Biochemist: The target is a DUF4304 domain-containing protein from uncultured Campylobacter sp.

Target sequence: MKAKFDELIAQVKPLFKDNGFTKNGLNFYKNTPKFIYVVNLQKSSGNTAFETRFYVNCGIYGAFIDTATGKETVSKPKEYECHFRDRISSIIDSKAAYYEINENTDTAVPCKNLSSDLKAAFRFFDEIKTER

Starting nanobody, numbered sequentially along the chain: DVQLQASGGGSVQAGGSLRLSCVASQNINTYWAGGWYRQVPGSQRERVALIFLEFINYAGSVEGRFTISRDNAKNSIYLQMNNLKPEDSAVYYCRAQLGLGYWGQGTQVTVSS

Structure prediction before any mutation:
Amino acid sequence: MKAKFDELIAQVKPLFKDNGFTKNGLNFYKNTPKFIYVVNLQKSSGNTAFETRFYVNCGIYGAFIDTATGKETVSKPKEYECHFRDRISSIIDSKAAYYEINENTDTAVPCKNLSSDLKAAFRFFDEIKTER
Amino acid sequence: DVQLQASGGGSVQAGGSLRLSCVASQNINTYWAGGWYRQVPGSQRERVALIFLEFINYAGSVEGRFTISRDNAKNSIYLQMNNLKPEDSAVYYCRAQLGLGYWGQGTQVTVSS
Repeated sequence: MKAKFDELIAQVKPLFKDNGFTKNGLNFYKNTPKFIYVVNLQKSSGNTAFETRFYVNCGIYGAFIDTATGKETVSKPKEYECHFRDRISSIIDSKAAYYEINENTDTAVPCKNLSSDLKAAFRFFDEIKTER
Repeated sequence: DVQLQASGGGSVQAGGSLRLSCVASQNINTYWAGGWYRQVPGSQRERVALIFLEFINYAGSVEGRFTISRDNAKNSIYLQMNNLKPEDSAVYYCRAQLGLGYWGQGTQVTVSS
């Protein structure tokens, strides 16, 4: 089962790299001058040996916010250390609350679905701006 | 426990306006990240509007019609909804990003044609 999940991750990793993200475990980071954008793949605690369910979490971290509030900054923030965070399904027009694979999964299918959702999330990150 | 109280929902005719309010039960700092989400039965909760520092983001379907705002002195965020359409009918939820994230109770918005 771990092999199928690792195969899926390997298939989506080039999309992250092409969009400026670097991987550390199940966390993907894109550094810009003002923000670190975080995408985290979170395995469900209820997974079985033959089925993996996982969630995608999105975060935005601003080191200047921690500095302004007297906190130490982090270079690789965990999803819960971000100053904005939500599930990917809550920030894009996606119907999927989670992603799921098993031993019979052709990983190309969830890879296509996850890649589509990730591209939408990257557009969301690019659209964070002052309204006027 | 942080609690969020959402209010201002109701029934209106298409083209009408509503203003939603969301009040937190304790003080929040100026770095409060918050937002409005909506859910139609049988669908996932979807983003409507987010506010994060001076940055604001709207779903494309509401941009130009809805305005999010914040009053840190009142621990509140607001959603002004103008030119409402039947497809805006949903339960609206507010959320505060105070560590693990907190959700308000939903408020129903119903827009009749």

All structures here are modeled, and the effects on binding are estimates that no experiment has tested.

What does L50F/F52D do?

Structural biologist: Both positions are in the binder's CDR2. Leu50 rests against the target's Phe84 and Phe124, and Phe52 against its Phe35, Ile60, Ile65, His83 and Phe84. The pair is predicted to be severely damaging, leaving no reliable binding pose. Burying a charge among hydrophobic residues is a plausible cause, though the bulkier Phe50 could contribute.

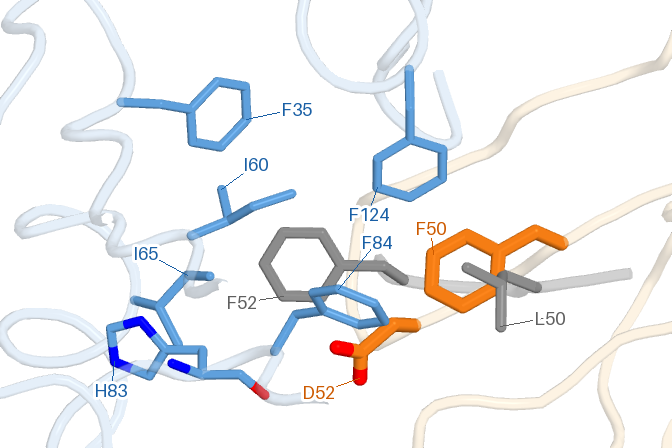
L50F/F52D near the target's Phe35, Ile60, Phe84 and Phe124, with old side chains gray, new ones orange and target residues blue. The close-ups each come from a single predicted structure, whose polar contacts are dashed; the text goes by what most predictions agree on, which may be fewer bonds.

Biochemist: What about F52Y, which adds a hydroxyl to the ring in that same cluster?

Structural biologist: It is predicted to be damaging. Tyr52 keeps most of those neighbors but loses the target's Phe84. The hydroxyl may fit poorly in such nonpolar surroundings. The starting design remains our reference, the best design so far.

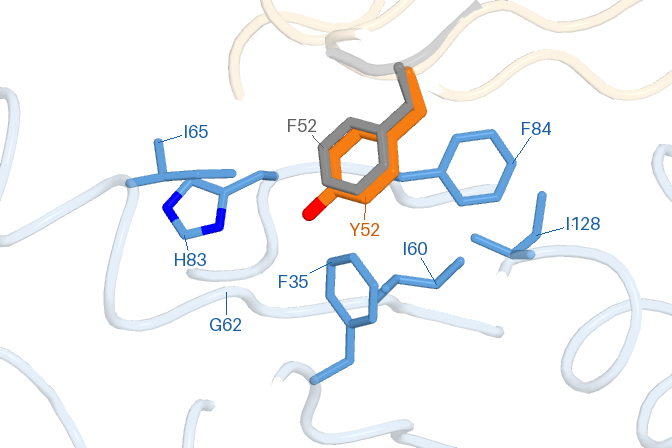
F52Y among the target's Phe35, Ile60, Ile65, His83 and Phe84.

Biochemist: And L53V, next door in CDR2?

Structural biologist: Leu53 lies against Phe64 and Ile65 in a target helix. The mutation is predicted to be tolerated. Valine reaches both residues, so a shorter hydrophobic side chain seems sufficient, but with no gain the reference keeps leucine.

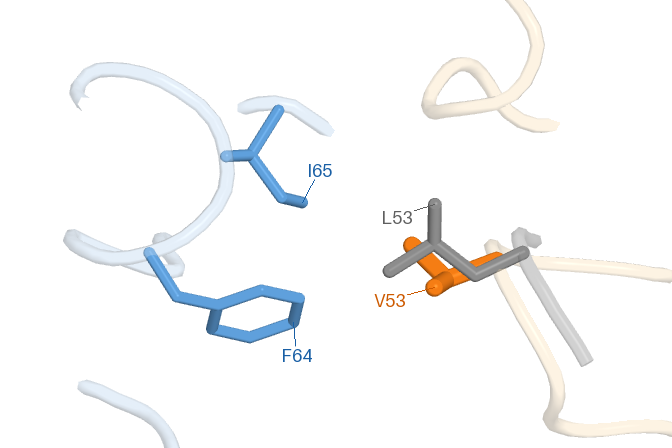
L53V beside the target's Phe64 and Ile65.

Biochemist: How does F55E fare?

Structural biologist: Phe55, also in CDR2, touches the target's Lys34, Phe35, Ile128 and Lys129. Glutamate here is predicted to be damaging. It contacts Lys129 and Thr130 without forming a salt bridge, so it probably gives up hydrophobic contact for little return.

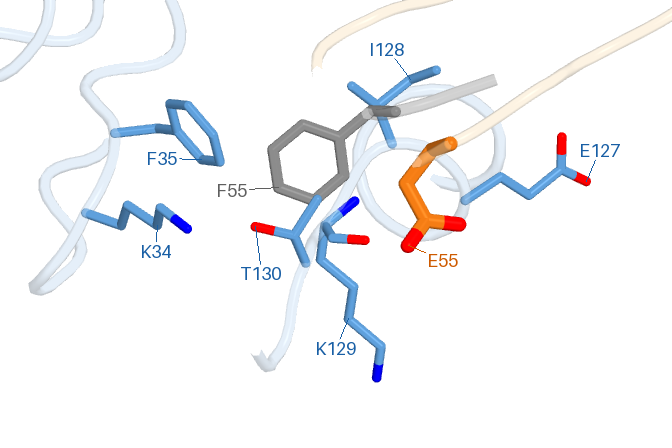
F55E near the target's Lys34, Phe35, Ile128, Lys129 and Thr130.

Biochemist: Suppose the candidate carries E54D/N57K.

Structural biologist: In CDR2, Glu54 forms a salt bridge with the target's Lys34, and Asn57 touches its Ile128. Together the mutations are predicted to be advantageous, and this becomes the reference. The pose shifts: Asp54 meets Arg132, and Lys57 forms a salt bridge with Glu127. The binder's Phe55 leaves Phe35 for Glu127, while its Arg47 and Gln97 gain hydrogen bonds to the backbone of Ser90 and Arg85, respectively. Better charge pairing may help, but neither mutation can take the credit alone.

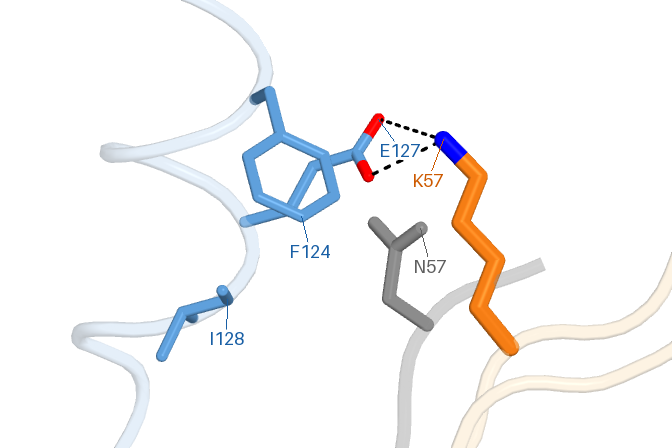
N57K with the target's Phe124, Glu127 and Ile128.

Biochemist: What happens with Y31T/F52Y on that reference?

Structural biologist: Tyr31 in CDR1 contacts the target's Ile65, and Phe52 occupies its cluster, which now includes Ile128. The prediction is that the combination is damaging. Thr31 makes no lasting contact, while Tyr52 retains all its neighbors. Either the lost CDR1 contact or the added hydroxyl could be responsible.

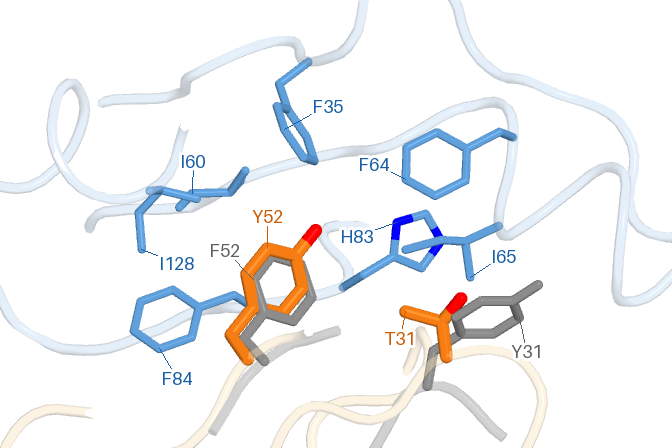
Y31T/F52Y near the target's Phe35, Ile60, Ile65, His83 and Phe84.

Biochemist: And making position 54 hydrophobic with D54I?

Structural biologist: The binder's Asp54 sits against the target's Arg132. Replacing it is predicted to be damaging. Isoleucine only grazes that arginine and cannot complement its charge, which may matter. Elsewhere, the binder's Trp32 gains Ile65 and Thr69, but Tyr31 loses Ile65 and Gln97 loses its backbone-to-backbone hydrogen bond with Arg85.

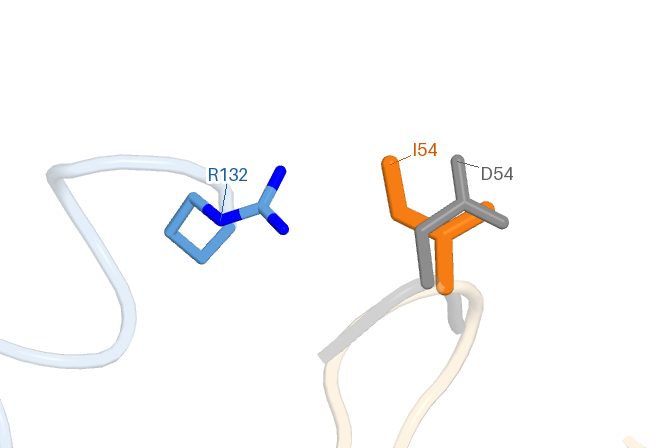
D54I beside the target's Arg132.

Biochemist: How about D54F/F55Y?

Structural biologist: Asp54 again starts against the target's Arg132, and Phe55 touches Glu127, Ile128 and Arg132. This candidate is predicted to be tolerated, so the reference stands. Phe54 spreads over Thr130, Glu131 and Arg132, and Tyr55 hydrogen-bonds to Glu127 while touching Phe124 and Ile128. The binder's Arg47 gains a salt bridge to Asp93, but Phe52 loses Phe35. Gains and losses may cancel, and an acid at 54 is apparently not indispensable.

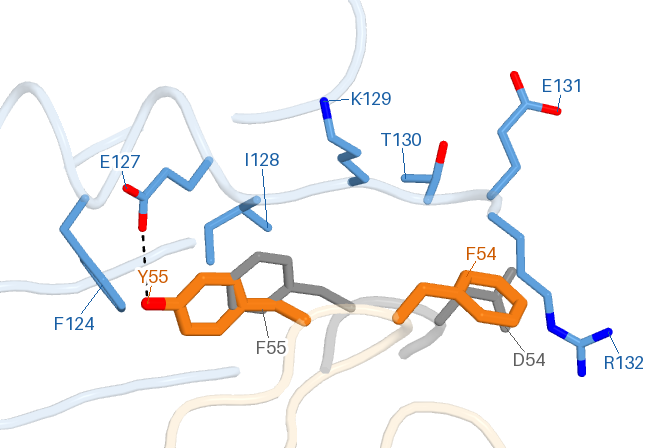
D54F/F55Y with the target's Phe124, Glu127, Ile128, Thr130, Glu131 and Arg132.

Biochemist: What does L98D do in CDR3?

Structural biologist: Leu98 only brushes the target's His83. Aspartate is predicted to be advantageous and joins the reference. It makes fuller contact with His83, although the binder's Phe52 loses Ile128. A small polar residue may suit this spot better than a leucine with little to bury against, but the contacts explain the gain only partly.

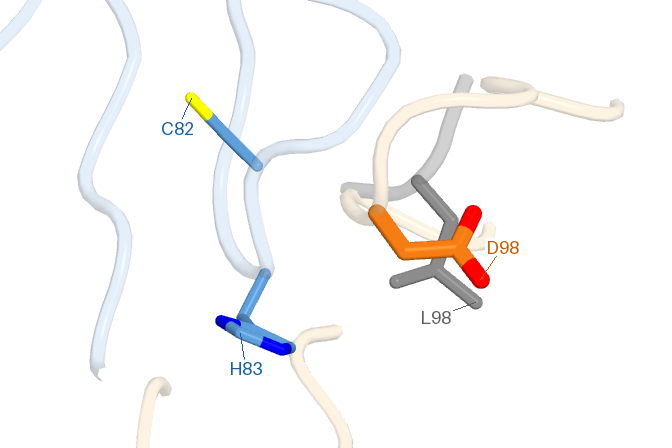
L98D next to the target's Cys82 and His83.

Biochemist: Consider F52L, which keeps that position hydrophobic.

Structural biologist: Phe52 currently contacts the target's Phe35, Ile60, Ile65, His83 and Phe84. The swap is predicted to be damaging. Leucine reaches only Phe84 and Ile128, and CDR1 rearranges, with Tyr31 losing contacts and Trp32 gaining some. Leucine probably cannot fill the space as the broad, flat ring does.

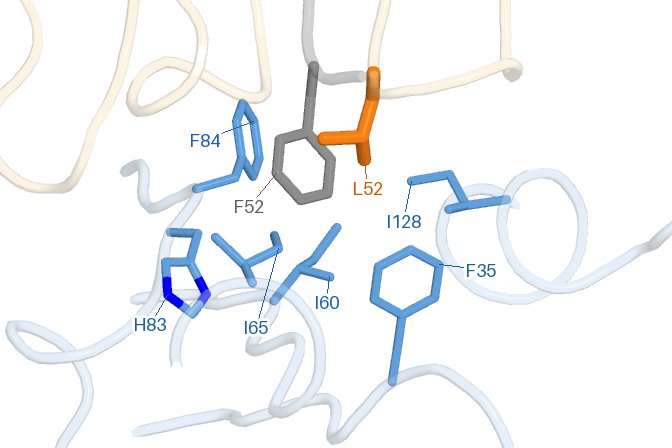
F52L amid the target's Phe35, Ile60, Ile65, Phe84 and Ile128.

Biochemist: And A33G, in CDR1?

Structural biologist: The methyl group of Ala33 touches the target's Phe84. Removing it is predicted to be damaging. Glycine has no persistent contact, and the binder's Phe52 loses Phe35 and Ile65, though Leu50 gains Phe124. A small gap or a more flexible backbone may unsettle the neighboring packing.

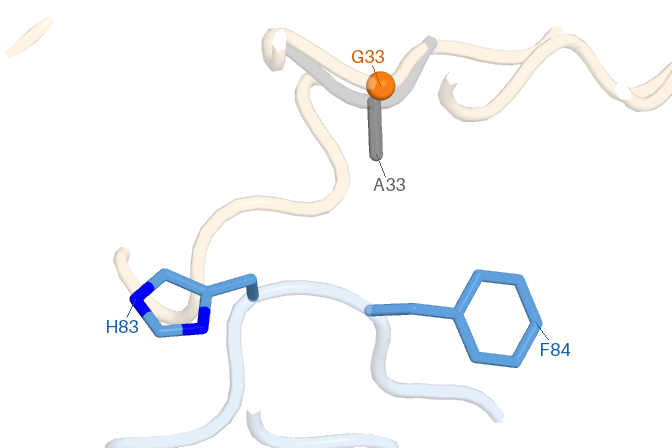
A33G by the target's His83 and Phe84.

Biochemist: What does F52Y do alone, now that the reference has Asp54, Lys57 and Asp98?

Structural biologist: Phe52 starts against the target's Phe35, Ile60, Ile65, His83 and Phe84. Here tyrosine is predicted to be strongly damaging. It gains Ile128 but loses Phe35 and Ile65, and a salt bridge between the binder's Asp54 and Arg132 disappears. The lost neighbors differ between tyrosine candidates, so a poorly accommodated hydroxyl is a likelier explanation than any single contact.

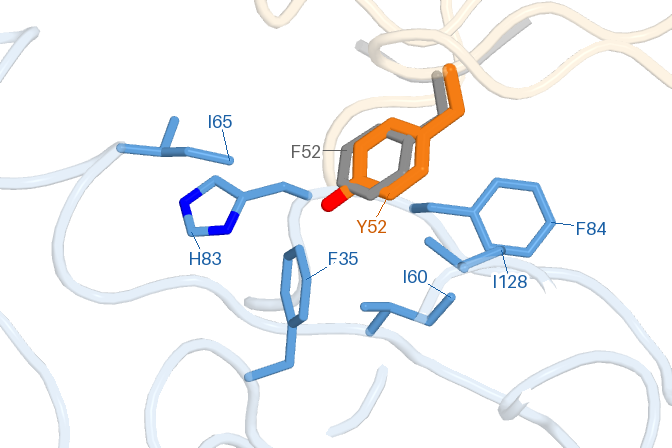
F52Y with the target's Phe35, Ile60, Ile65, His83, Phe84 and Ile128.

Biochemist: What about K57G?

Structural biologist: The binder's Lys57 lies along the target's Phe124 and pairs with its Glu127. For glycine, the predicted effect is damaging. Both interactions vanish, as do the binder's links from Arg47 to Ser90, Phe52 to Phe35 and Asp54 to Arg132. A new salt bridge from Asp98 to the target's Lys71 does not compensate. Lysine seems useful for both its hydrocarbon stem and its charge, although glycine may also loosen the backbone.

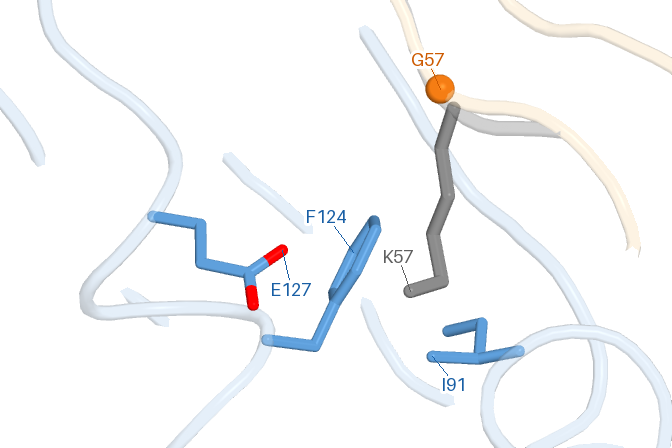
K57G near the target's Ile91, Phe124 and Glu127.

Biochemist: How does W32P fare?

Structural biologist: Trp32 in CDR1 has no consistent contact with the target in the reference. Proline is predicted to be advantageous, giving a new reference. Pro32 nestles against the target's Ile65 and His83, while Tyr31 leaves Phe64, Ile65 and Ala68. The binder's Gln44, Phe52 and Leu53 gain Ala97, Ile128 and Phe64, respectively. The compact ring may fit more closely and hold the loop in a useful shape.

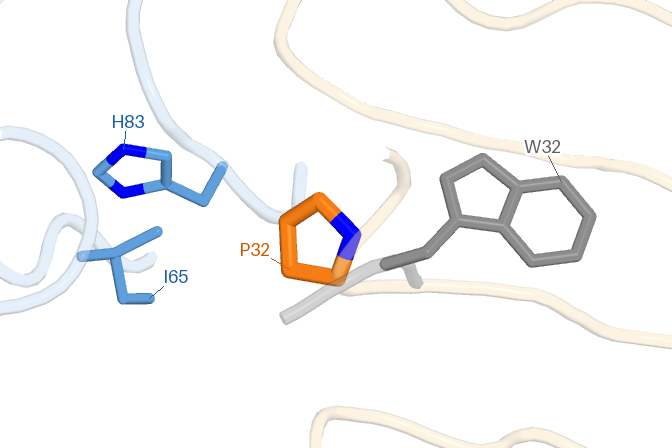
W32P against the target's Ile65 and His83.

Biochemist: And F52L with that proline in place?

Structural biologist: Phe52 now touches the target's Phe35, Ile60, Ile65, Phe84 and Ile128. Leucine is predicted to be highly damaging. It loses Phe84 and Ile128, and the binder's Phe55 and Lys57 shift their contacts. As before, it covers only part of the cluster, suggesting that hydrophobicity alone is insufficient.

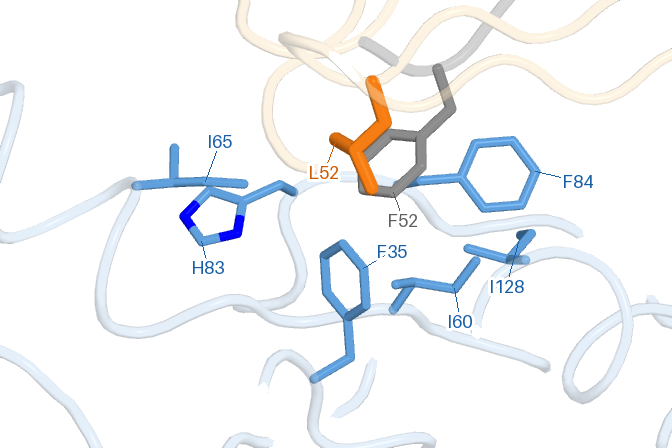
F52L among the target's Phe35, Ile60, Ile65, Phe84 and Ile128.

Biochemist: What does F55Y do by itself?

Structural biologist: The binder's Phe55 rests on the target's Glu127 and Ile128. This mutation is predicted to be damaging. Yet Tyr55 keeps both contacts and hydrogen-bonds to Glu127, and the binder's Arg95 is no longer near the like-charged Arg85. The contacts do not explain the result, which shows that an added hydrogen bond need not improve a design.

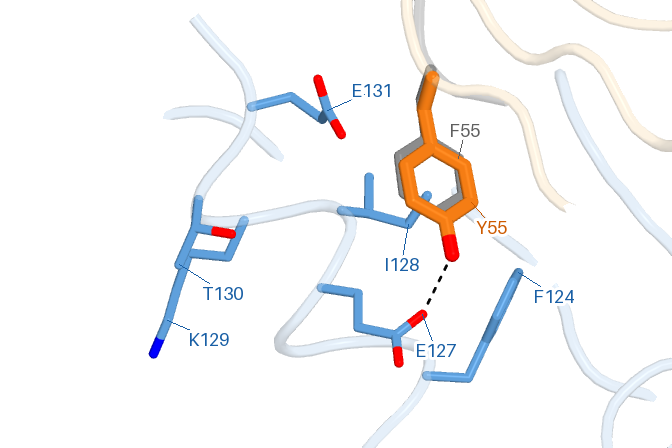
F55Y beside the target's Glu127 and Ile128.

Biochemist: Which design comes out best overall?

Structural biologist: The one carrying W32P/E54D/N57K/L98D. It is predicted to be strongly advantageous relative to the start, with a confidently modeled interface.

Its sequence is: DVQLQASGGGSVQAGGSLRLSCVASQNINTYPAGGWYRQVPGSQRERVALIFLDFIKYAGSVEGRFTISRDNAKNSIYLQMNNLKPEDSAVYYCRAQDGLGYWGQGTQVTVSS

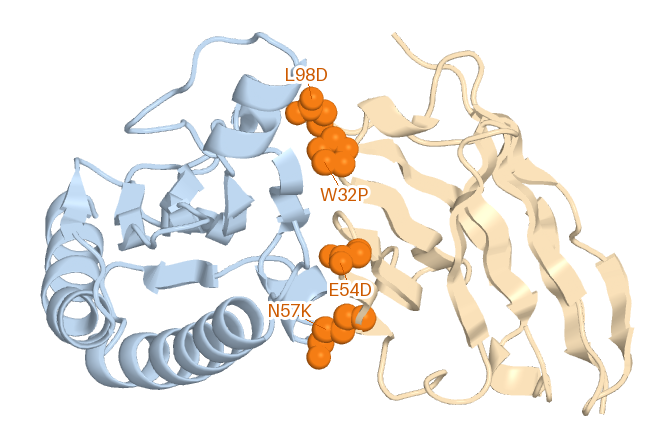
The final complex, with the target pale blue, the binder pale orange and side chains that differ from the start as orange spheres.

Biochemist: So what does this target want from a binder?

Structural biologist: The predictions favor a closely fitted hydrophobic center. The binder's Phe52 sits among the target's Phe35, Ile60, Ile65, Phe84 and Ile128, supported by compact Pro32 and Ala33. Leu50 touches Phe84 and Phe124, position 53 takes leucine or valine against Phe64 and Ile65, and 55 does best as phenylalanine beside Ile128.

Around that center, they favor complementary charges: the binder's Lys57 with the target's Glu127, and Asp98 with Lys71 in the final model. Asp54 ends up against Thr130 and Glu131, with a less certain role. The binder's Tyr37 and Arg95 engage Asp86, Arg47 pairs with Asp93, and Gln97 and Gly99 hydrogen-bond to the target's backbone, though no candidate varies these positions.

The predictions argue against tyrosine or leucine at 52, the L50F/F52D pair, glycine at 33 or 57, isoleucine at 54, and glutamate or a lone tyrosine substitution at 55.